Nanobody variants against a DUF669 domain-containing protein

The target is the DUF669 domain-containing protein of Veillonella seminalis: MIQIKTDKRQGYMTDGGKKVPYGVYKCVVTAIGVDYTGNVPYFYLKVKVLTGEHRDEYINIYQAIDTGYGIWVVNRWLQALHDNISVEFKNYQSYTELIQTILATIKDKTVFTIDYQKDNVSLVKEG

The starting nanobody, numbered sequentially like the target: DVQLQASGGGSVQAGGSLRLSCVASQNIYDFVYMGWYRQVPGSQRERVALIRSGGTRYAGSVEGRFTISRDNAKNSIYLQMNNLKPEDSAVYYCRALDEDSYWGQGTQVTVSS

Co-folded model of the target and the binder:
């Protein structure tokens, strides 16, 4: 039997206690960015749940982007947030600028459906 | 306005333990994450541990010895530091990240051989 799950492989998204349970939610994005404090850059994504039992609660997602795998994961999320336009990493400065441009377009207004699961998070724009 | 108050630092011999605490002025689940950082004079701040709704992460140099935790009822995070080494000596800062960074004042940890 081959065990492929480790906290370090995909552990950047492992569950360590949470307020909003796994599930599918309507949400808006309230923050995205890259945190350069310390020695590993981290992408973060914060969404606010709009409806249901967890209305006005937050889901926070983060991914280290010091490896090609981490960047690939974040590119998939950014593509979904950026009207399915392909996203490319060229360097950290331009990547951060692109992320801030995307946030400015969607912050607190564009509605997404988030499929929030232990090892897989995806977003789809509504309408 | 977010305020963070860190405490629990002190002096200890190598092999000893300390527990740091950081109390936030608001609900800590609303932050993207919180964490502990440390700084030795003349160096940049180093991320020691972070905690968020999805897990924890540690610097390699402290993994297995330090444990970050949180108590949401008390709006607090903690850093349990076991098997302390002289190279762990630093000022330790707690931090909360949203769109902006909020930093505590720092608490000195000194580990003597």
């Amino acid at each position: 039997m081959i065990q492929i799950k480790t906290d370090k492989r995909q552990g950047y998204m492992t569950d360590g206690g949470k307020k909003v349970p796994y599930g599918v939610y309507k949400c808006v994005v309230t923050a995205i960015g890259v945190d350069y404090t310390g020695n590993v850059p981290y992408f973060y994504l914060k969404v606010k749940v709009l409806t249901g039992e967890h209305r006005d609660e937050y889901i926070n997602i983060y991914q280290a982007i010091d490896t090609g795998y981490g960047i690939w994961v974040v590119n998939r999320w950014l593509q979904a947030l950026h009207d399915n336009i392909s996203v490319e990493f060229k360097n950290y400065q331009s990547y951060t600028e692109l992320i801030q441009t995307i946030l400015a377009t969607i912050k607190d207004k564009t509605v997404f459906t988030i499929d929030y699961q232990k090892d897989n998070v995806s977003l789809v724009k509504e309408g | 306005d977010v305020q963070l108050q860190a405490s629990g630092g002190g002096s200890v011999q190598a092999g000893g333990s300390l527990r740091l605490s950081c109390v936030a002025s608001q609900n800590i689940y609303d932050f993207v994450y919180m964490g502990w950082y440390r700084q030795v004079p003349g160096s940049q701040r180093e991320r020691v541990a972070l905690i968020r709704s999805g897990g924890t992460r540690y610097a390699g140099s402290v993994e297995g010895r330090f444990t970050i935790s949180r108590d949401n009822a008390k709006n607090s995070i903690y850093l349990q530091m076991n098997n302390l080494k002289p190279e762990d000596s630093a000022v330790y800062y707690c931090r909360a990240l949203d769109e902006d960074s909020y930093w505590g004042q720092g608490t000195q940890v000194t580990v003597s051989s």

All structures and binding changes described here are a computational model's predictions, and none has been measured.

1. Problem: With the starting nanobody as the parent sequence, what does swapping E to R at position 99, in CDR3, do? Solution: It is predicted to weaken binding. The binder's E99 forms a salt bridge with target K107, and arginine would replace that attraction with repulsion. This is an inference, since the variant cannot be placed reliably on the target. The parent sequence stays.

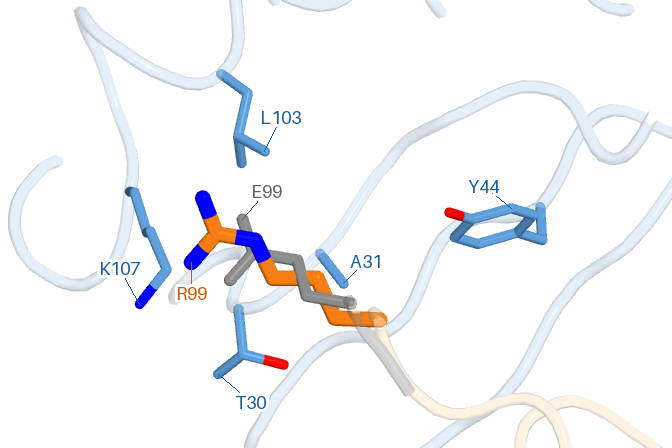
E to R at position 99 near target A31, Y44 and K107, with the old side chain gray, the new one orange and target residues blue. The close-ups each come from a single predicted structure, whose polar contacts are dashed; the text follows the consensus of the predictions, so the two can differ.

2. Problem: What if G to D at position 55, in CDR2, accompanies E to R at position 99? Solution: The pair is predicted to be severely damaging and is dropped. The binder's G55 hydrogen-bonds to target T14, backbone to backbone. The variant's placement is uncertain, but it fares worse than the arginine alone, suggesting that aspartate adds harm, perhaps by disturbing that pairing.

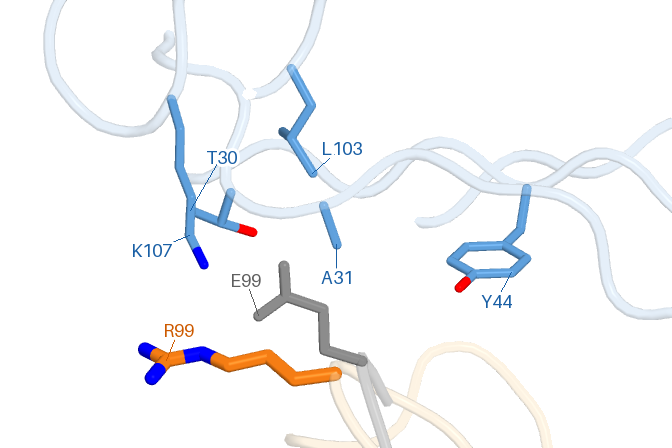
E to R at position 99 near target Y44 and K107, with the variant laid onto the parent's pose.

3. Problem: How does V to F at position 32, in CDR1, fare? Solution: This variant is a poorer predicted binder and is not kept. The binder's V32 rests against target Y44 and K46. A phenyl ring may be too bulky for that space, though no dependable pose emerges to show it.

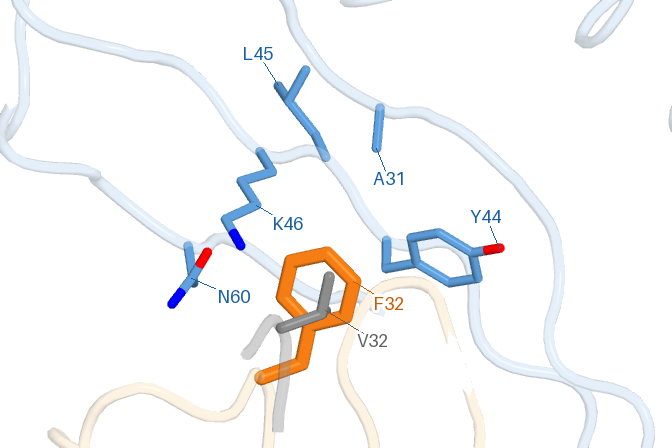
V to F at position 32 beside target Y44, K46 and N60.

4. Problem: What follows from V to K at position 32 together with G to Q at position 54, in CDR2? Solution: The variant is expected to be a much weaker binder, so the parent sequence stands. Lysine would bring a positive charge beside target K46, while glutamine could strain the loop where the binder's G54 backbone hydrogen-bonds to target T14 and G16. The binding mode is unresolved, and neither swap can be blamed alone.

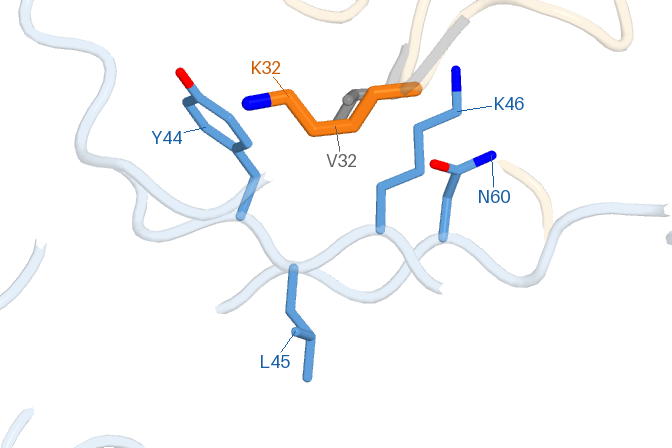
V to K at position 32 near target Y44 and K46, with the variant laid onto the parent's pose.

5. Problem: What is the effect of G to T at position 55? Solution: The swap is predicted to weaken binding and is discarded. The model cannot settle on a pose. As with aspartate, adding a side chain may crowd the backbone pairing with target T14 or disfavor a bend that glycine makes easily.

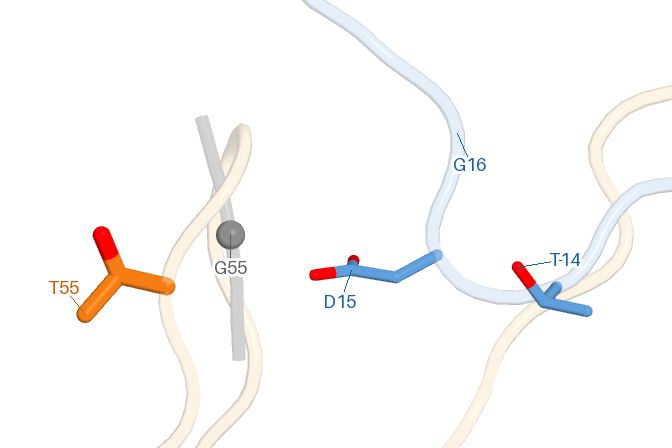
G to T at position 55 beside target T14, D15 and G16.

6. Problem: How does the binder respond to D to Q at position 30, in CDR1? Solution: A weaker binder is expected, and the parent sequence remains. The binder's D30 lies against target Y58 and hydrogen-bonds through its backbone to target K46. Glutamine could keep that bond but gives up a negative charge near the lysine, a possible cause that the uncertain pose cannot confirm.

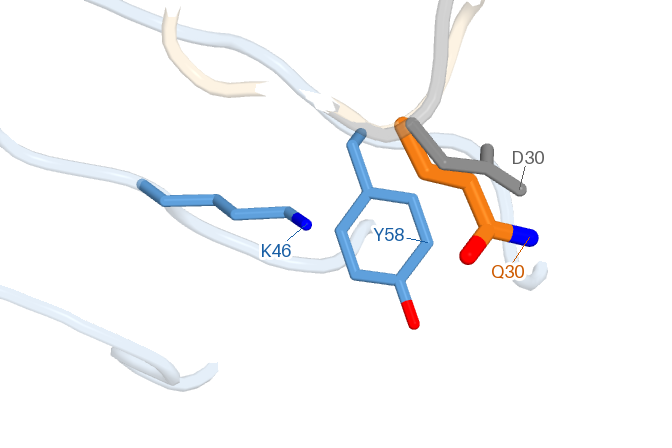
D to Q at position 30 near target K46 and Y58, with the variant laid onto the parent's pose.

7. Problem: What about D to V at position 30? Solution: Valine is predicted to be damaging and is rejected. Its contacts cannot be read with confidence. Since polar and nonpolar replacements both lose, aspartate's charge or its influence on loop shape may matter near target K46 and Y58.

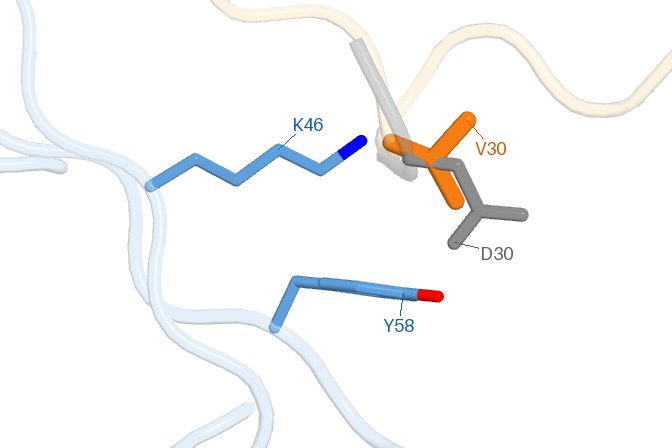
D to V at position 30 beside target K46 and Y58.

8. Problem: What does L to R at position 97, in CDR3, do? Solution: It is predicted to weaken binding sharply and is not adopted. The binder's L97 sits against target D35 and Y44. Arginine might seem a partner for D35, but the binder's R95 already fills that role. The variant lacks a trustworthy pose; plausibly, it trades nonpolar packing for crowded positive charges.

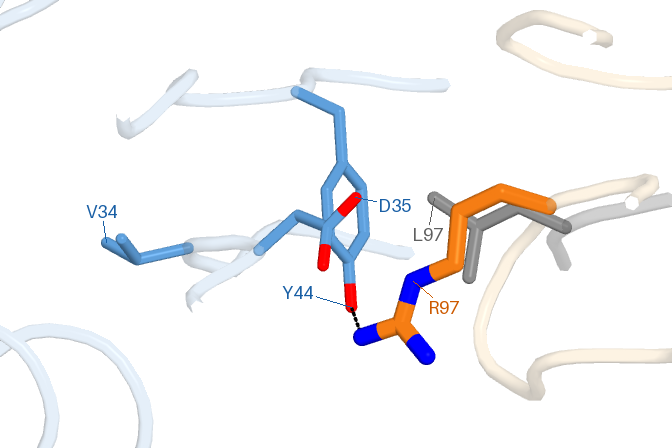
L to R at position 97 near target V34, D35 and Y44.

9. Problem: How does L to P at position 50, at the start of CDR2, turn out? Solution: Proline is predicted to be advantageous, and this variant becomes the parent sequence. Leucine lies against target Y42 and Y62, whereas proline makes no consistent contact. The binder shifts: its Y29 meets target K18, its T56 meets target Y42, and its R47 replaces its R52 in hydrogen-bonding to target Y62. Binder Y33 leaves target D35. The benefit probably comes from this repositioning, which a compact, rigid residue may permit.

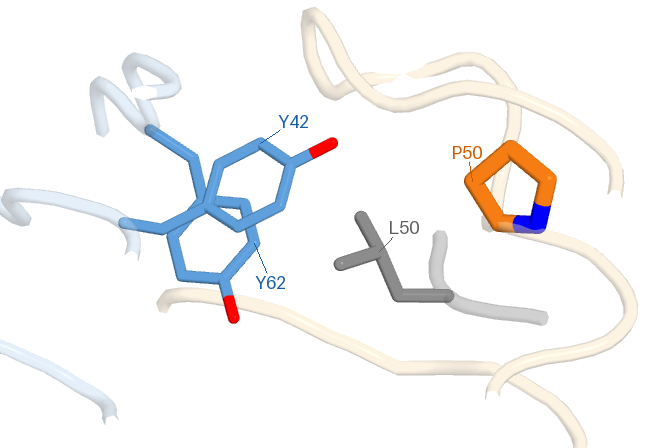
L to P at position 50 beside target Y42 and Y62.

10. Problem: What results from V to I at position 32? Solution: The variant is a better predicted binder and is carried forward. Isoleucine still touches target Y44 and K46, and its extra carbon may improve the fit without phenylalanine's bulk. As the pose moves, binder Y37 reaches target G38, and binder R47 hydrogen-bonds to target N39 and V40. Binder Y29 loses target K18 and N60, and binder E99 loses its salt bridge with target K107.

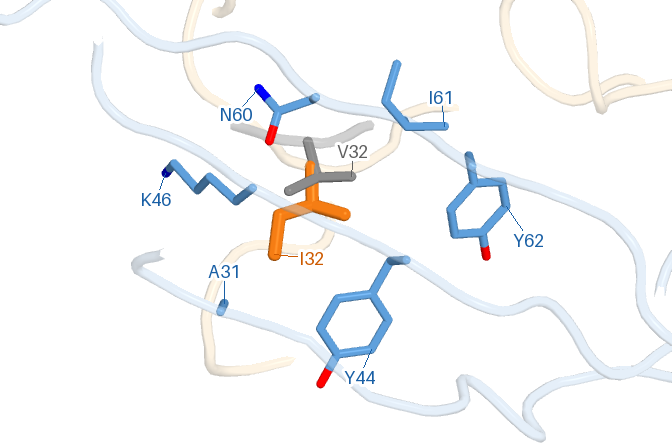
V to I at position 32 among target Y44, K46, N60 and Y62.

11. Problem: What happens with S to D at position 53, in CDR2, plus L to F at position 97? Solution: Together they are predicted to strengthen binding, and both enter the parent sequence. Phenylalanine keeps leucine's contacts with target D35 and Y44, offering the tyrosine an aromatic partner. Serine grazes target Y62, while aspartate only brushes target K19 and Y116. CDR1 resettles: its Y29 gains target G17 and K18 and its I32 gains target N60, while its D30 loses target K46 and Y58 and its F31 loses its bond to target N60. The swaps' separate contributions are unknown.

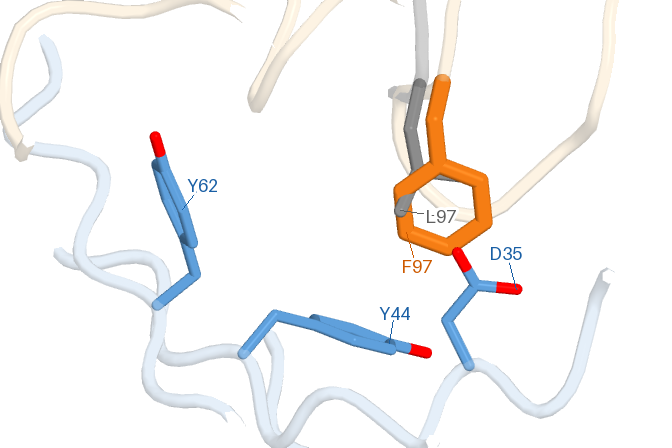
L to F at position 97 near target D35, Y44 and Y62.

12. Problem: How do P to L at position 50 and R to D at position 57, in CDR2, perform together? Solution: The result is a poorer predicted binder, and neither is kept. Leucine touches target Y42, as proline now does. The binder's R57 sits near the like charge of target K5, but contacts target Q10 and forms a salt bridge with target D66. Aspartate instead hydrogen-bonds to target Y42, and the shift takes binder Y29 off target G17. Either swap could be responsible.

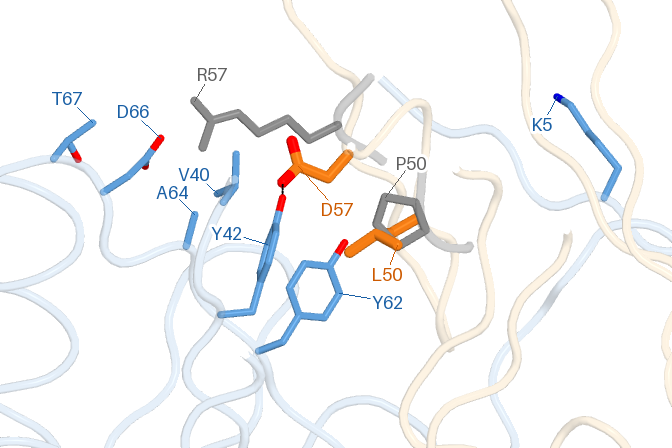
R to D at position 57 and P to L at position 50, near target K5, Y42, Y62 and D66.

13. Problem: What if P to L at position 50 is paired with R to L at position 52, also in CDR2? Solution: Binding is predicted to weaken, leaving the parent sequence unchanged. L50 touches target Y62 as well as Y42, and L52 retains arginine's contact with target Y62. The binder's Y33 gains a hydrogen bond to that tyrosine, but the shifted pose breaks the salt bridge between binder R57 and target D66, which may outweigh the gains.

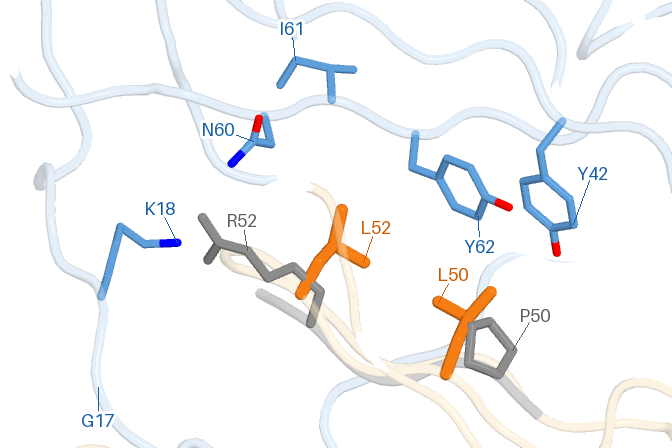
R to L at position 52 and P to L at position 50, near target K18, Y42 and Y62.

14. Problem: What comes of Y to T at position 33, in CDR1, with R to D at position 57? Solution: The combination is predicted to be damaging and is set aside. The binder's Y33 hydrogen-bonds to target D35 and lies against target Y62, whereas threonine scarcely reaches D35. Position 57 exchanges target Q10 and D66 for hydrogen bonds to target N39. In the altered pose, CDR1 gains bonds to target D15, K46 and N60, but binder I32, Y37 and R47 lose contacts. The cost cannot be assigned to one swap.

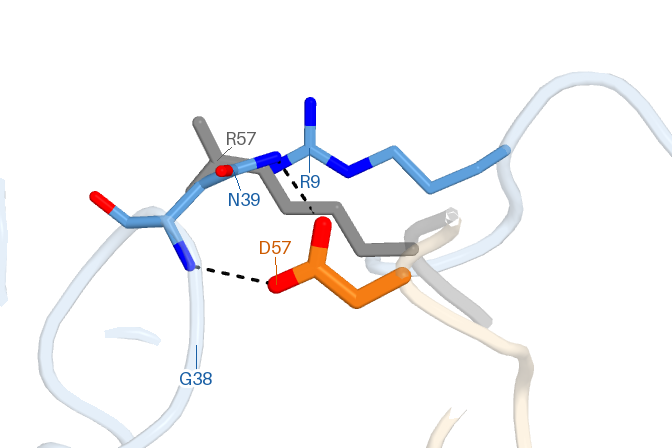
R to D at position 57 near target R9, G38 and N39, with the old binder laid onto the new pose.

15. Problem: What does P to L at position 50 do by itself? Solution: This variant is expected to be a far weaker binder, so proline stays. Leucine adds contact with target Y62, as does binder R57, and binder I32 meets target K46. However, R57 loses its salt bridge with target D66, and binder Y29 leaves target G17. Leucine apparently imposes a less favorable pose. It could account for the losses in variants 12 and 13, whose other swaps may even have softened the damage.

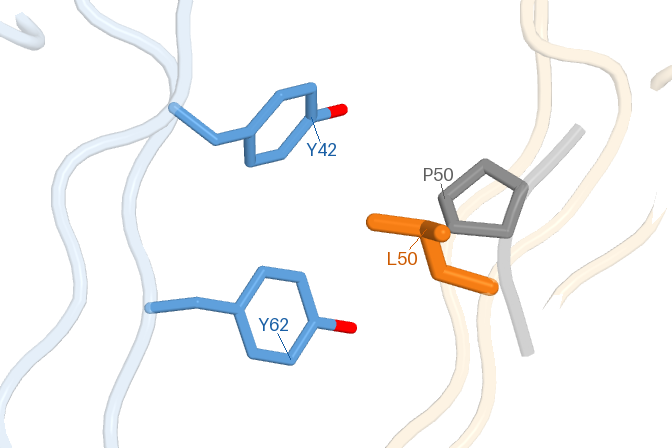
P to L at position 50 beside target Y42 and Y62.

16. Problem: How does E to R at position 99 fare in the current parent sequence? Solution: It is predicted to weaken binding and is not retained. Glutamate now lies against target A31 and Y44. Arginine keeps only A31, although binder D30 regains its backbone bond to target K46. With the bridge to target K107 already gone, the cost may reflect lost packing or a positive charge near the target's lysines.

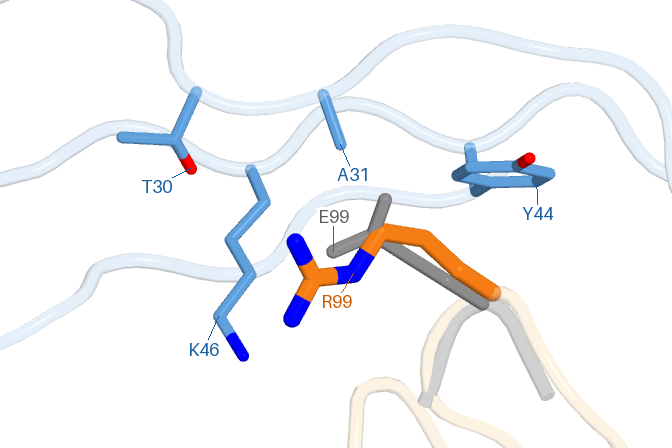
E to R at position 99 near target A31, Y44 and K46.

The best design is variant 11, carrying I32, P50, D53 and F97. It is expected to be a much stronger binder than the starting nanobody, with moderate confidence in its modelled interface.

Its sequence is: DVQLQASGGGSVQAGGSLRLSCVASQNIYDFIYMGWYRQVPGSQRERVAPIRDGGTRYAGSVEGRFTISRDNAKNSIYLQMNNLKPEDSAVYYCRAFDEDSYWGQGTQVTVSS

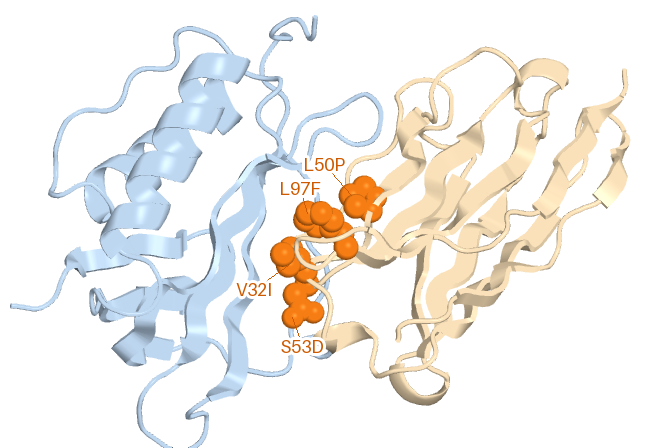
The whole final complex, with the target pale blue, the binder pale orange and side chains that differ from the start as orange spheres.

The predictions favor nonpolar packing around target Y44, with a medium-sized branched side chain at binder position 32 and an uncharged one at 97, where phenylalanine gains only in company with D53. At position 50 they favor proline over leucine, apparently for the pose it allows against target Y42 and Y62.

Around this core, the modelled salt bridges join binder R95 to target D35, binder D98 to target K46, and binder R57 to target D66. Binder Y33 spans target D35 and Y62, binder Y29 covers target G17 to K19, and the framework's Y37, R47 and W103 hold the target's stretch from T37 to Y42. None of these binder residues is tested alone, so their importance is inferred from contacts.

The predictions disfavor arginine at binder positions 97 and 99, phenylalanine at 32 and leucine at 50. In the starting pose they also disfavor replacing the binder's D30 or G55. A swap that adds local contacts can still be a poorer predicted binder when it moves the rest of the interface.